The target is a CoA-binding protein from Acidimicrobiales. Its site combines a helical surface rich in aromatic side chains with neighboring loops that carry charged residues and glycines.

Target sequence: MNTFGKFPGGRDVPDIATIERFLAEPHIGFIGASRNPREFANGVYRHLRDDGRILHPVHPEADEIEADPCVATVADLPDTVRAVLVMLDAERARDVVDQCIDRGIDIIWLHRGAGAGAVSPDAIAACRAAGVAVVDGACPMMFAEPVGWFHRVHRRLAGRRFVPVPN

The starting design, a helical minibinder of 89 residues: DKKLKKLIEEAKNEKNLKKLVKIFKKIKDEIVKLLKKGEKDIEAIEEAVFLFINIYEDYKKALDAGDKKEAKEIEKLIKDLEKILEDLA

Predicted complex (target, then binder):
Amino acid sequence: MNTFGKFPGGRDVPDIATIERFLAEPHIGFIGASRNPREFANGVYRHLRDDGRILHPVHPEADEIEADPCVATVADLPDTVRAVLVMLDAERARDVVDQCIDRGIDIIWLHRGAGAGAVSPDAIAACRAAGVAVVDGACPMMFAEPVGWFHRVHRRLAGRRFVPVPN
Amino acid sequence: DKKLKKLIEEAKNEKNLKKLVKIFKKIKDEIVKLLKKGEKDIEAIEEAVFLFINIYEDYKKALDAGDKKEAKEIEKLIKDLEKILEDLA
């Protein structure tokens, strides 16, 4: 099975249909970007925005992220936001997922952070119990057009060991 | 690899462009070393390469057209890594 919902310790290819559904959303809540534009998440943020999406950063302390106004919590996201990308360590993911469910978010992308390494099984289970679609892991840069040279290479390397890539 | 992650953190916070280029050279060397050893920490390599690309793009946008020596050094490092990684793939 090529869907991502196997836990714990499993690593599977993300469900392409769910990924495409996420990336088609015009409004995306973005959790995990920081005031330091050199963070990996900030590059993902800019990439998604540059393709015309409206991003809504969530940060508990910052007034702005990447020159866009922040809201402090998921509860403060405008009703137009139906999709949220979470670029946090796995131990923080469950609380954020609960906030997203309470806010009425329809689809969540849980990125596997380099520091965390693992997806939270509890967060995935909560999404499923609430009928919320979830992308379990993978880097959005591998799928969000235009895909740069490194992420094309990354997909080939991952496909040889872990992941049949879309192309 | 703790050394690669430490270098990435240094680069995220270094504001002096000449020092930043030196850190990037160390990062490239560490990536090559890890690849020769058969290390497969793709996520750390992804973070490092994406950082190179994003910093290069920032400096390219910010620099006067006539002052791009350090940006060209960063671009060369990116191209070297691209070739090495494509040869592996």
């Amino acid at each position: 099975m090529n869907t991502f919902g196997k836990f714990p310790g499993g690593r599977d290819v993300p469900d392409i249909a769910t990924i495409e559904r996420f990336l088609a959303e015009p409004h995306i809540g973005f959790i995990g970007a920081s005031r330091n534009p050199r963070e990996f998440a900030n590059g993902v943020y800019r990439h998604l925005r540059d393709d015309g999406r409206i991003l809504h950063p969530v940060h508990p302390e910052a007034d702005e992220i990447e020159a866009d106004p922040c809201v402090a919590t998921v509860a403060d996201l405008p009703d137009t936001v139906r999709a949220v990308l979470v670029m946090l360590d796995a131990e923080r993911a469950r609380d954020v997922v609960d906030q997203c469910i309470d806010r009425g978010i329809d689809i969540i992308w849980l990125h596997r952070g380099a520091g965390a390494g693992a997806v939270s099984p509890d967060a995935i289970a909560a999404c499923r119990a609430a009928g919320v679609a979830v992308v379990d892991g993978a880097c959005p840069m591998m799928f969000a057009e235009p895909v740069g040279w490194f992420h094309r290479v990354h997909r080939r390397l991952a496909g040889r060991r872990f992941v049949p890539v879309p192309n | 690899d703790k050394k690669l992650k430490k270098l990435i953190e240094e680069a995220k916070n270094e504001k002096n462009l000449k020092k930043l280029v030196k850190i990037f050279k160390k990062i490239k060397d560490e990536i090559v070393k890890l690849l020769k050893k058969g290390e497969k920490d793709i996520e750390a390599i992804e973070e490092a390469v994406f950082l190179f690309i994003n910093i290069y793009e920032d400096y390219k946008k910010a620099l006067d057209a006539g002052d791009k020596k350090e940006a060209k050094e960063i671009e060369k490092l990116i191209k070297d890594l691209e070739k090495i990684l494509e040869d592996l793939a």

Each round made substitutions in the parent, meaning the best design so far. Every structure described here, like every gain, loss or tie, was computed rather than measured.

## Round 1: I45F+E46R

The calculation for I45F+E46R gave far weaker binding. In the binder's third helix, Ile45 had grazed target Phe150, while Glu46 lay against target Phe40 and Phe150 and hydrogen-bonded to His151. The variant could not be placed reliably. Charge reversal may have broken that bond, though the bulkier phenylalanine could share the blame.

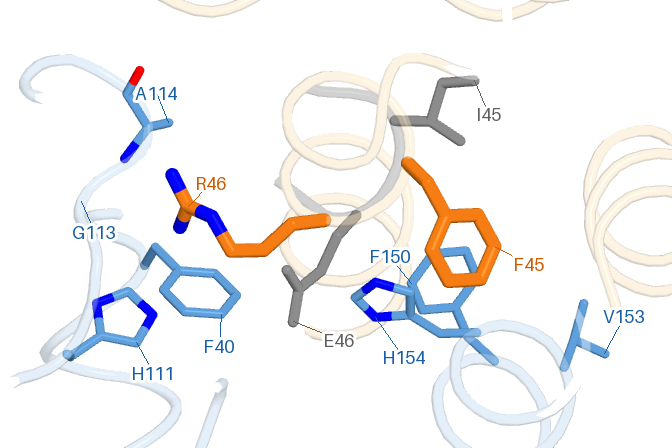
E46R and I45F overlaid on the parent's pose near target Phe40, Phe150 and His154, with old side chains gray, new ones orange and target residues blue. Only one of the repeated predictions is pictured each time, with dashes for its possible hydrogen bonds; the discussion ignores those that don't recur across predictions.

## Round 2: K5Q+L81A

K5Q+L81A was predicted to be strongly unfavorable. Binder Lys5 had no lasting target contact, and Leu81 only brushed target Trp149, so the contacts don't explain why a dependable pose was lost.

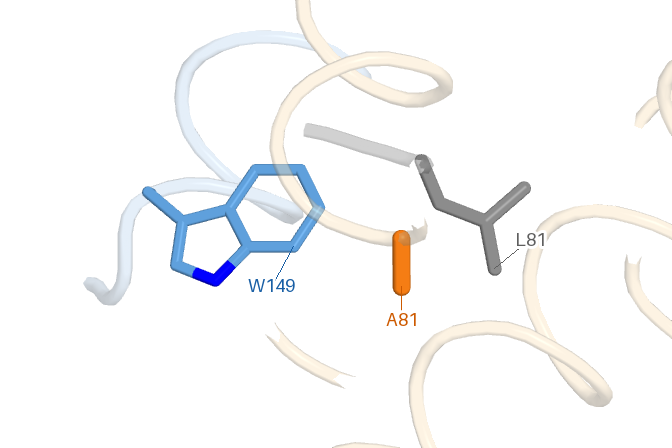
L81A overlaid on the parent's pose beside target Trp149.

## Round 3: E43Y

Applied to the parent, E43Y favored predicted binding and was carried forward. Binder Glu43 had scarcely reached target Ala114, whereas the tyrosine rested against target Arg112 and His154. Its ring probably offered those flat side chains more packing surface.

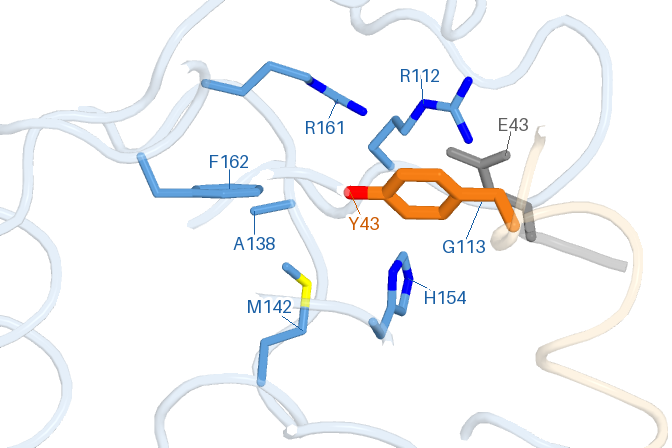
E43Y with target Arg112, Gly113 and His154.

## Round 4: E46T

For E46T, computed binding was much weaker. Binder Glu46 had nestled among target Phe40, Cys139, Phe150 and His154, and no trustworthy pose emerged without it. Threonine is probably too short to keep the hydrogen bond to target His151.

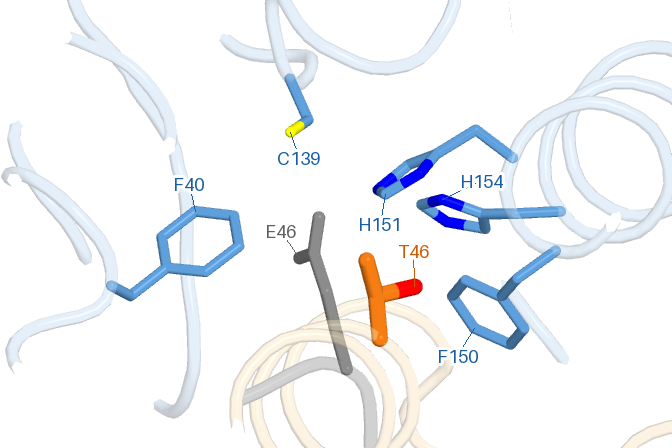
E46T among target Phe40, Cys139, Phe150, His151 and His154.

## Round 5: K12W+Y43W

K12W+Y43W was modelled as highly unfavorable, with no reliable placement. Binder Lys12 had formed a salt bridge with target Glu39, which tryptophan cannot do. The larger ring at binder position 43 may also have fitted poorly against target Arg112 and His154.

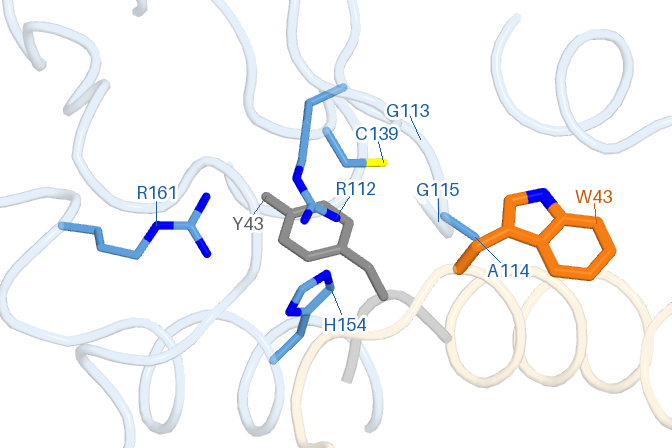
Y43W overlaid on the parent's pose near target Arg112, Ala114 and His154.

## Round 6: I53Y+E86Y

In the parent, I53Y+E86Y sharply disfavored predicted binding. Binder Ile53 had leaned on target Trp149, and Glu86 had touched target Val153 and paired with Arg156. Added bulk or the missing charge could be responsible, but the new pose was too uncertain to tell.

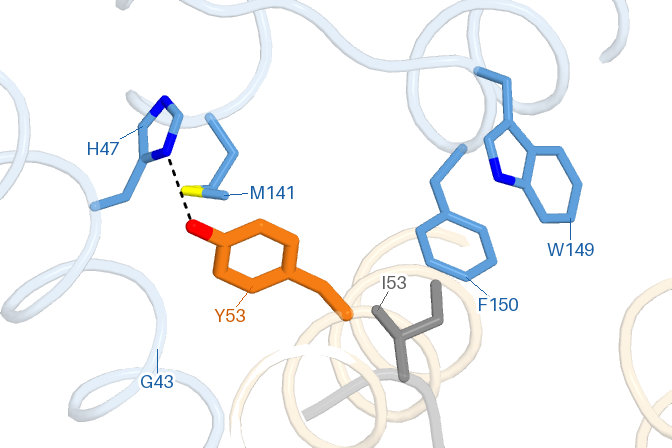
I53Y near target Met141, Trp149 and Phe150.

## Round 7: K12I+E46A+L88V

Far weaker binding was computed for K12I+E46A+L88V, without a credible pose. The substitutions removed the side chains that bonded to target Glu39 and His151. Those losses plausibly mattered more than shortening binder Leu88, which only skimmed target Leu157.

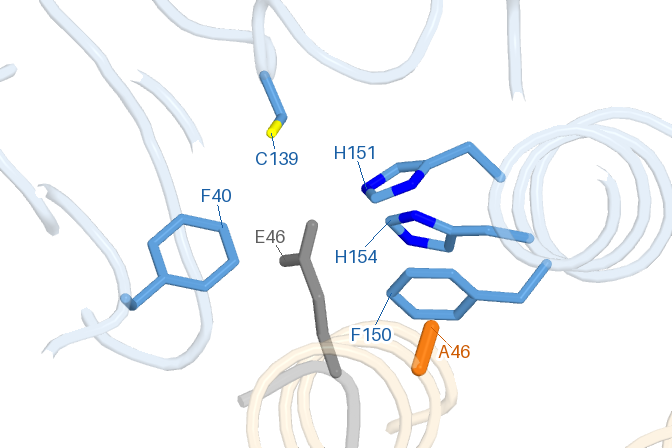
E46A with target Phe40, Phe150 and His151.

## Round 8: K40Y+E82R

K40Y+E82R came out favorable in the prediction, and both joined the parent. Binder Lys40 had grazed target Thr3 and Phe7, while Tyr40 found no steady partner. Binder Arg82 kept the glutamate's packing on target Trp149 but sat near the like-charged Arg152, and binder Glu86 lost its salt bridge. Although binder Glu46 gained packing against target His151, the contacts don't readily explain the improvement.

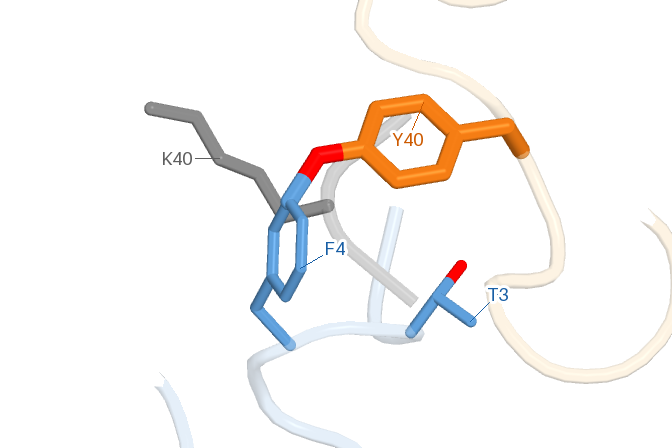
K40Y near target Thr3 and Phe4, with the old binder overlaid on the new pose.

## Round 9: I53Y+D58E

Applied to this parent, I53Y+D58E disfavored modelled binding. Binder Tyr53 traded isoleucine's packing on target Trp149 for a hydrogen bond, and Glu58 reached a salt bridge with target Arg38 that aspartate had not made. Packing on target Arg38 and Gly43 was lost elsewhere, perhaps outweighing the new polar contacts, which must compete with water.

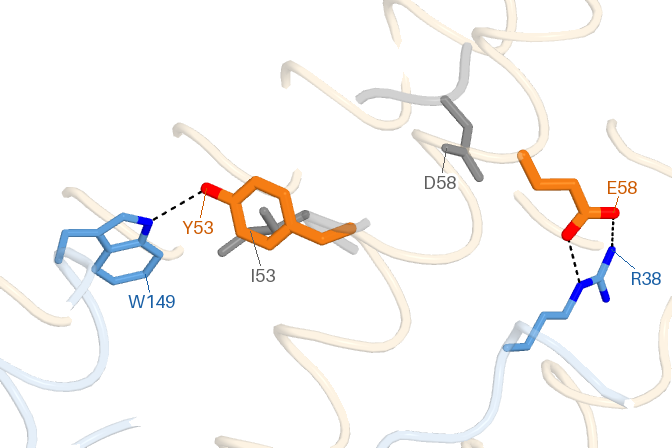
I53Y and D58E with target Arg38 and Trp149.

## Round 10: L81W

The estimate for L81W was much weaker binding. Leucine and tryptophan alike made only glancing contact with target Trp149, leaving the drop unexplained. Binder Leu81 may help hold the helices together, which would also fit round 2.

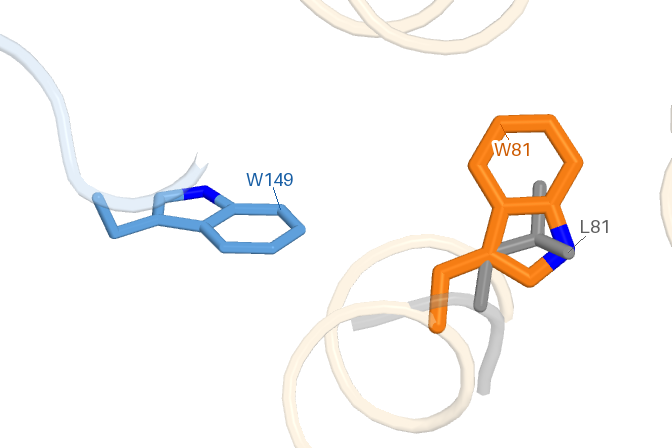
L81W beside target Trp149.

## Round 11: E47D+F50M

E47D+F50M had essentially no predicted effect. Binder Glu47 had sat near the like-charged target Glu39, whereas Asp47 lightly touched target Phe40. Binder Met50 kept phenylalanine's contact with target Phe40 but exchanged Gly43 and Met141 for His151. Neither substitution was kept from this round.

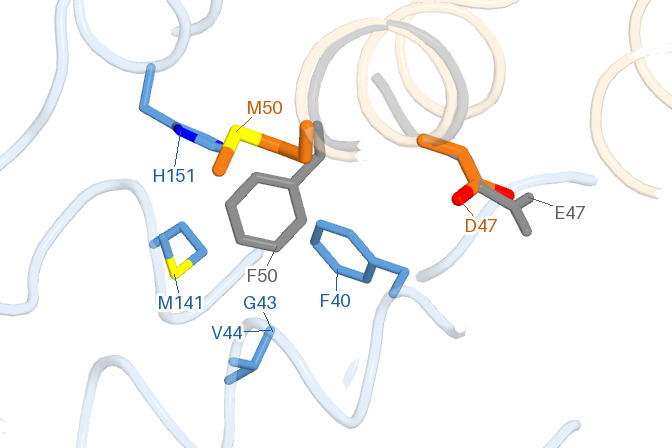
F50M and E47D with target Phe40, Gly43, Met141 and His151.

## Round 12: D41N+E46M

Introduced into the parent, D41N+E46M heavily disfavored computed binding. Binder position 41 shifted its hydrogen bond from the backbone of target Gly115 to that of Ala114. Binder Met46 lay against target Phe150, Val153 and His154 but lacked glutamate's bond to His151, suggesting that nonpolar packing was a poor replacement.

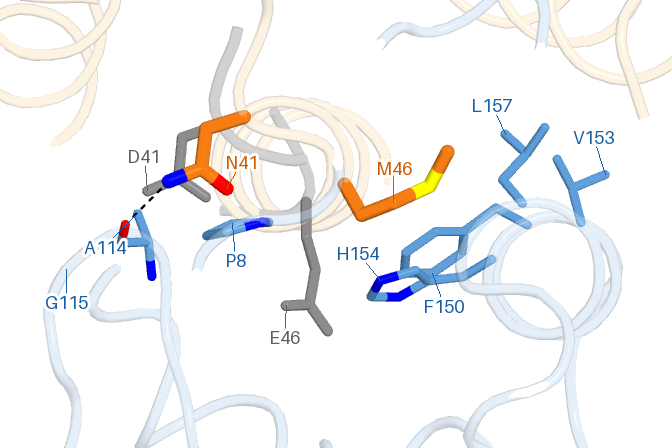
E46M and D41N with target Ala114, Gly115, Phe150, Val153 and His154.

## Round 13: Y59F

Computed binding was about the same for Y59F, so the parent stayed. Neither ring at binder position 59 engaged the target consistently, so the hydroxyl probably contributed little.

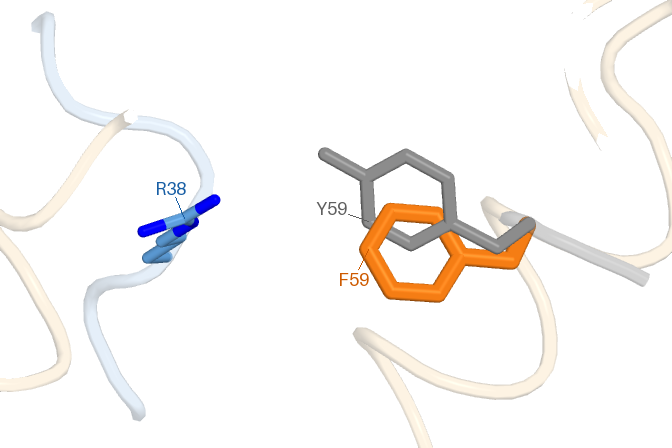
Y59F with target Arg38.

## Round 14: A44L+E47D+F50M

A44L+E47D+F50M made no appreciable difference in the model and was set aside. Binder Leu44 settled against target Ala114, which alanine had hardly reached. Binder Asp47 and Met50 behaved much as in round 11.

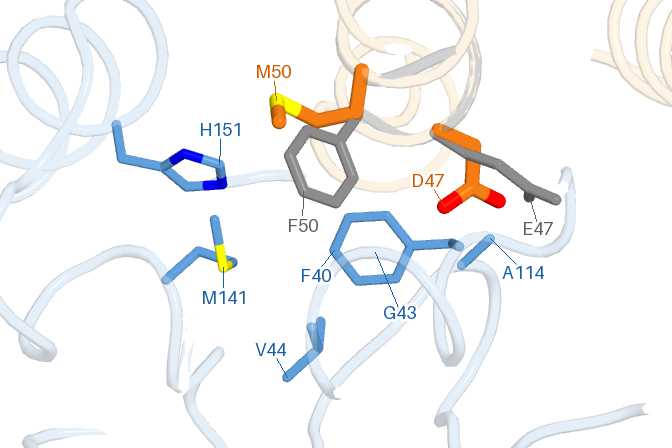
F50M and E47D with target Phe40, Ala114, Met141 and His151.

## Round 15: A44L+F50M+E70L

Added to the parent, A44L+F50M+E70L favored predicted binding, and all three were kept. Binder Leu44 again met target Ala114, and Met50 met target Phe40 and His151. Binder position 70 had no stable target contact before or after. This variant differed from round 14 only in keeping Glu47 and gaining Leu70, so either could have tipped the balance, and the contacts don't say which.

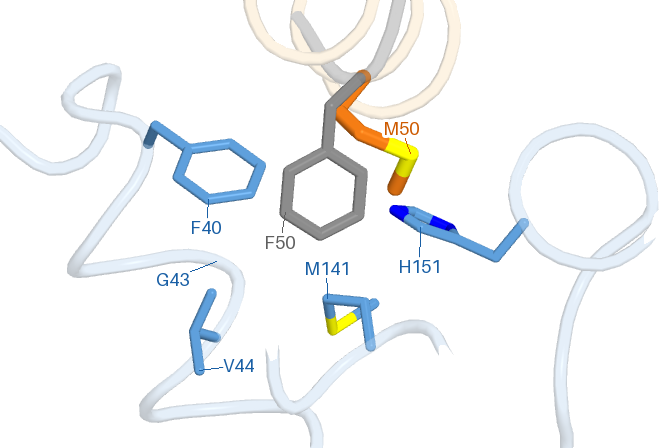
F50M with target Phe40, Gly43, Met141 and His151.

## Round 16: A11W+Y43V

The calculation for A11W+Y43V gave far weaker binding and no dependable pose. Binder Tyr43 had by now spanned target Phe4, Arg112, Gly113, Ala114 and His154, a reach valine is unlikely to match. Tryptophan may also have disturbed the backbone hydrogen bond from binder Ala11 to target Arg38.

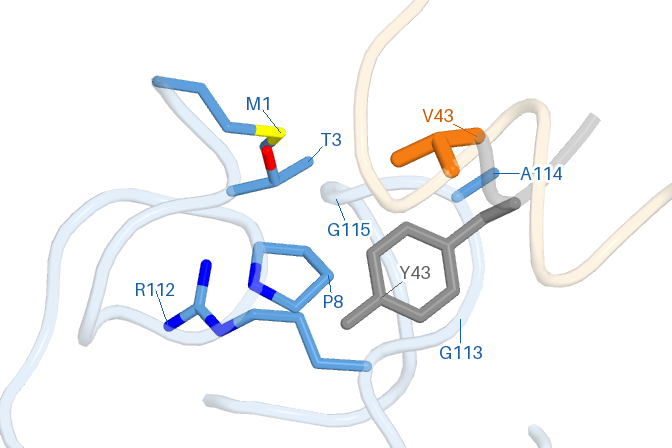
Y43V with target Arg112, Gly113, Ala114 and Gly115.

## Round 17: V49S+L88I

V49S+L88I was predicted to be very unfavorable. Binder Val49 had contacted both target Trp149 and Phe150, but serine kept only Phe150. Binder position 88 also lost its faint contact with target Leu157. A small polar side chain probably suited the aromatic pair poorly, though neither substitution was tested alone.

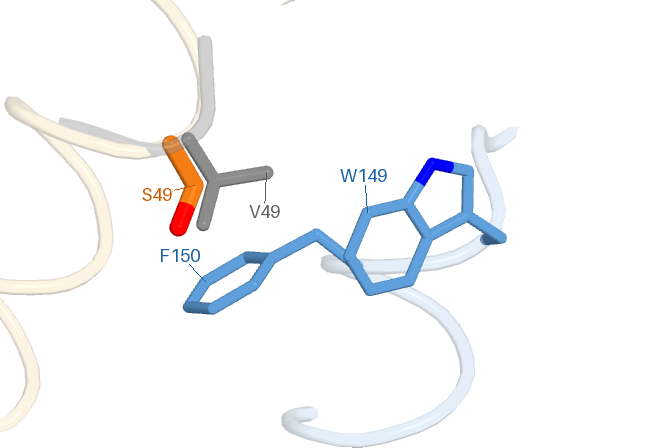
V49S with target Trp149 and Phe150.

## The final design

The best design came from round 15 and carried K40Y+E43Y+A44L+F50M+E70L+E82R. It was predicted to bind far better than the start, with a confidently modelled interface.

Final sequence: DKKLKKLIEEAKNEKNLKKLVKIFKKIKDEIVKLLKKGEYDIYLIEEAVMLFINIYEDYKKALDAGDKKLAKEIEKLIKDLRKILEDLA

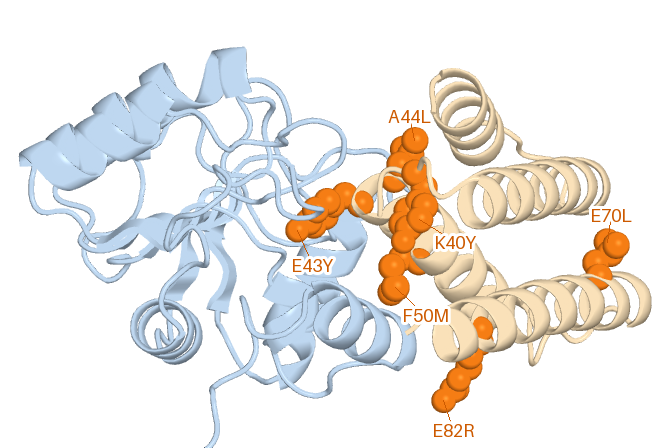
The final complex, with the target pale blue, the binder pale orange and side chains that differ from the start as orange spheres.

## What this target wants

The predictions favor an interface built around the binder's third helix. Position 46 suits glutamate, which hydrogen-bonded to target His151, and every variant that replaced it fared far worse. Position 43 suits tyrosine against target Arg112 and His154, the only gain traced to a single substitution. Nonpolar side chains at binder positions 42, 45, 49 and 85 covered the patch formed by target Trp149 and Phe150, while position 50 accepted phenylalanine or methionine against target Phe40. From the first helix, binder Lys12 supplied a positive partner for target Glu39.

The predictions argue against resizing binder Leu81, despite its slight contact. More tentatively, since these came in combinations, they discourage tryptophan or valine at binder position 43, serine at 49, tyrosine at 53 and nonpolar replacements for Lys12. They favor preserving the packing on the target's aromatic patch, and the bond to His151, over adding polar contacts around them.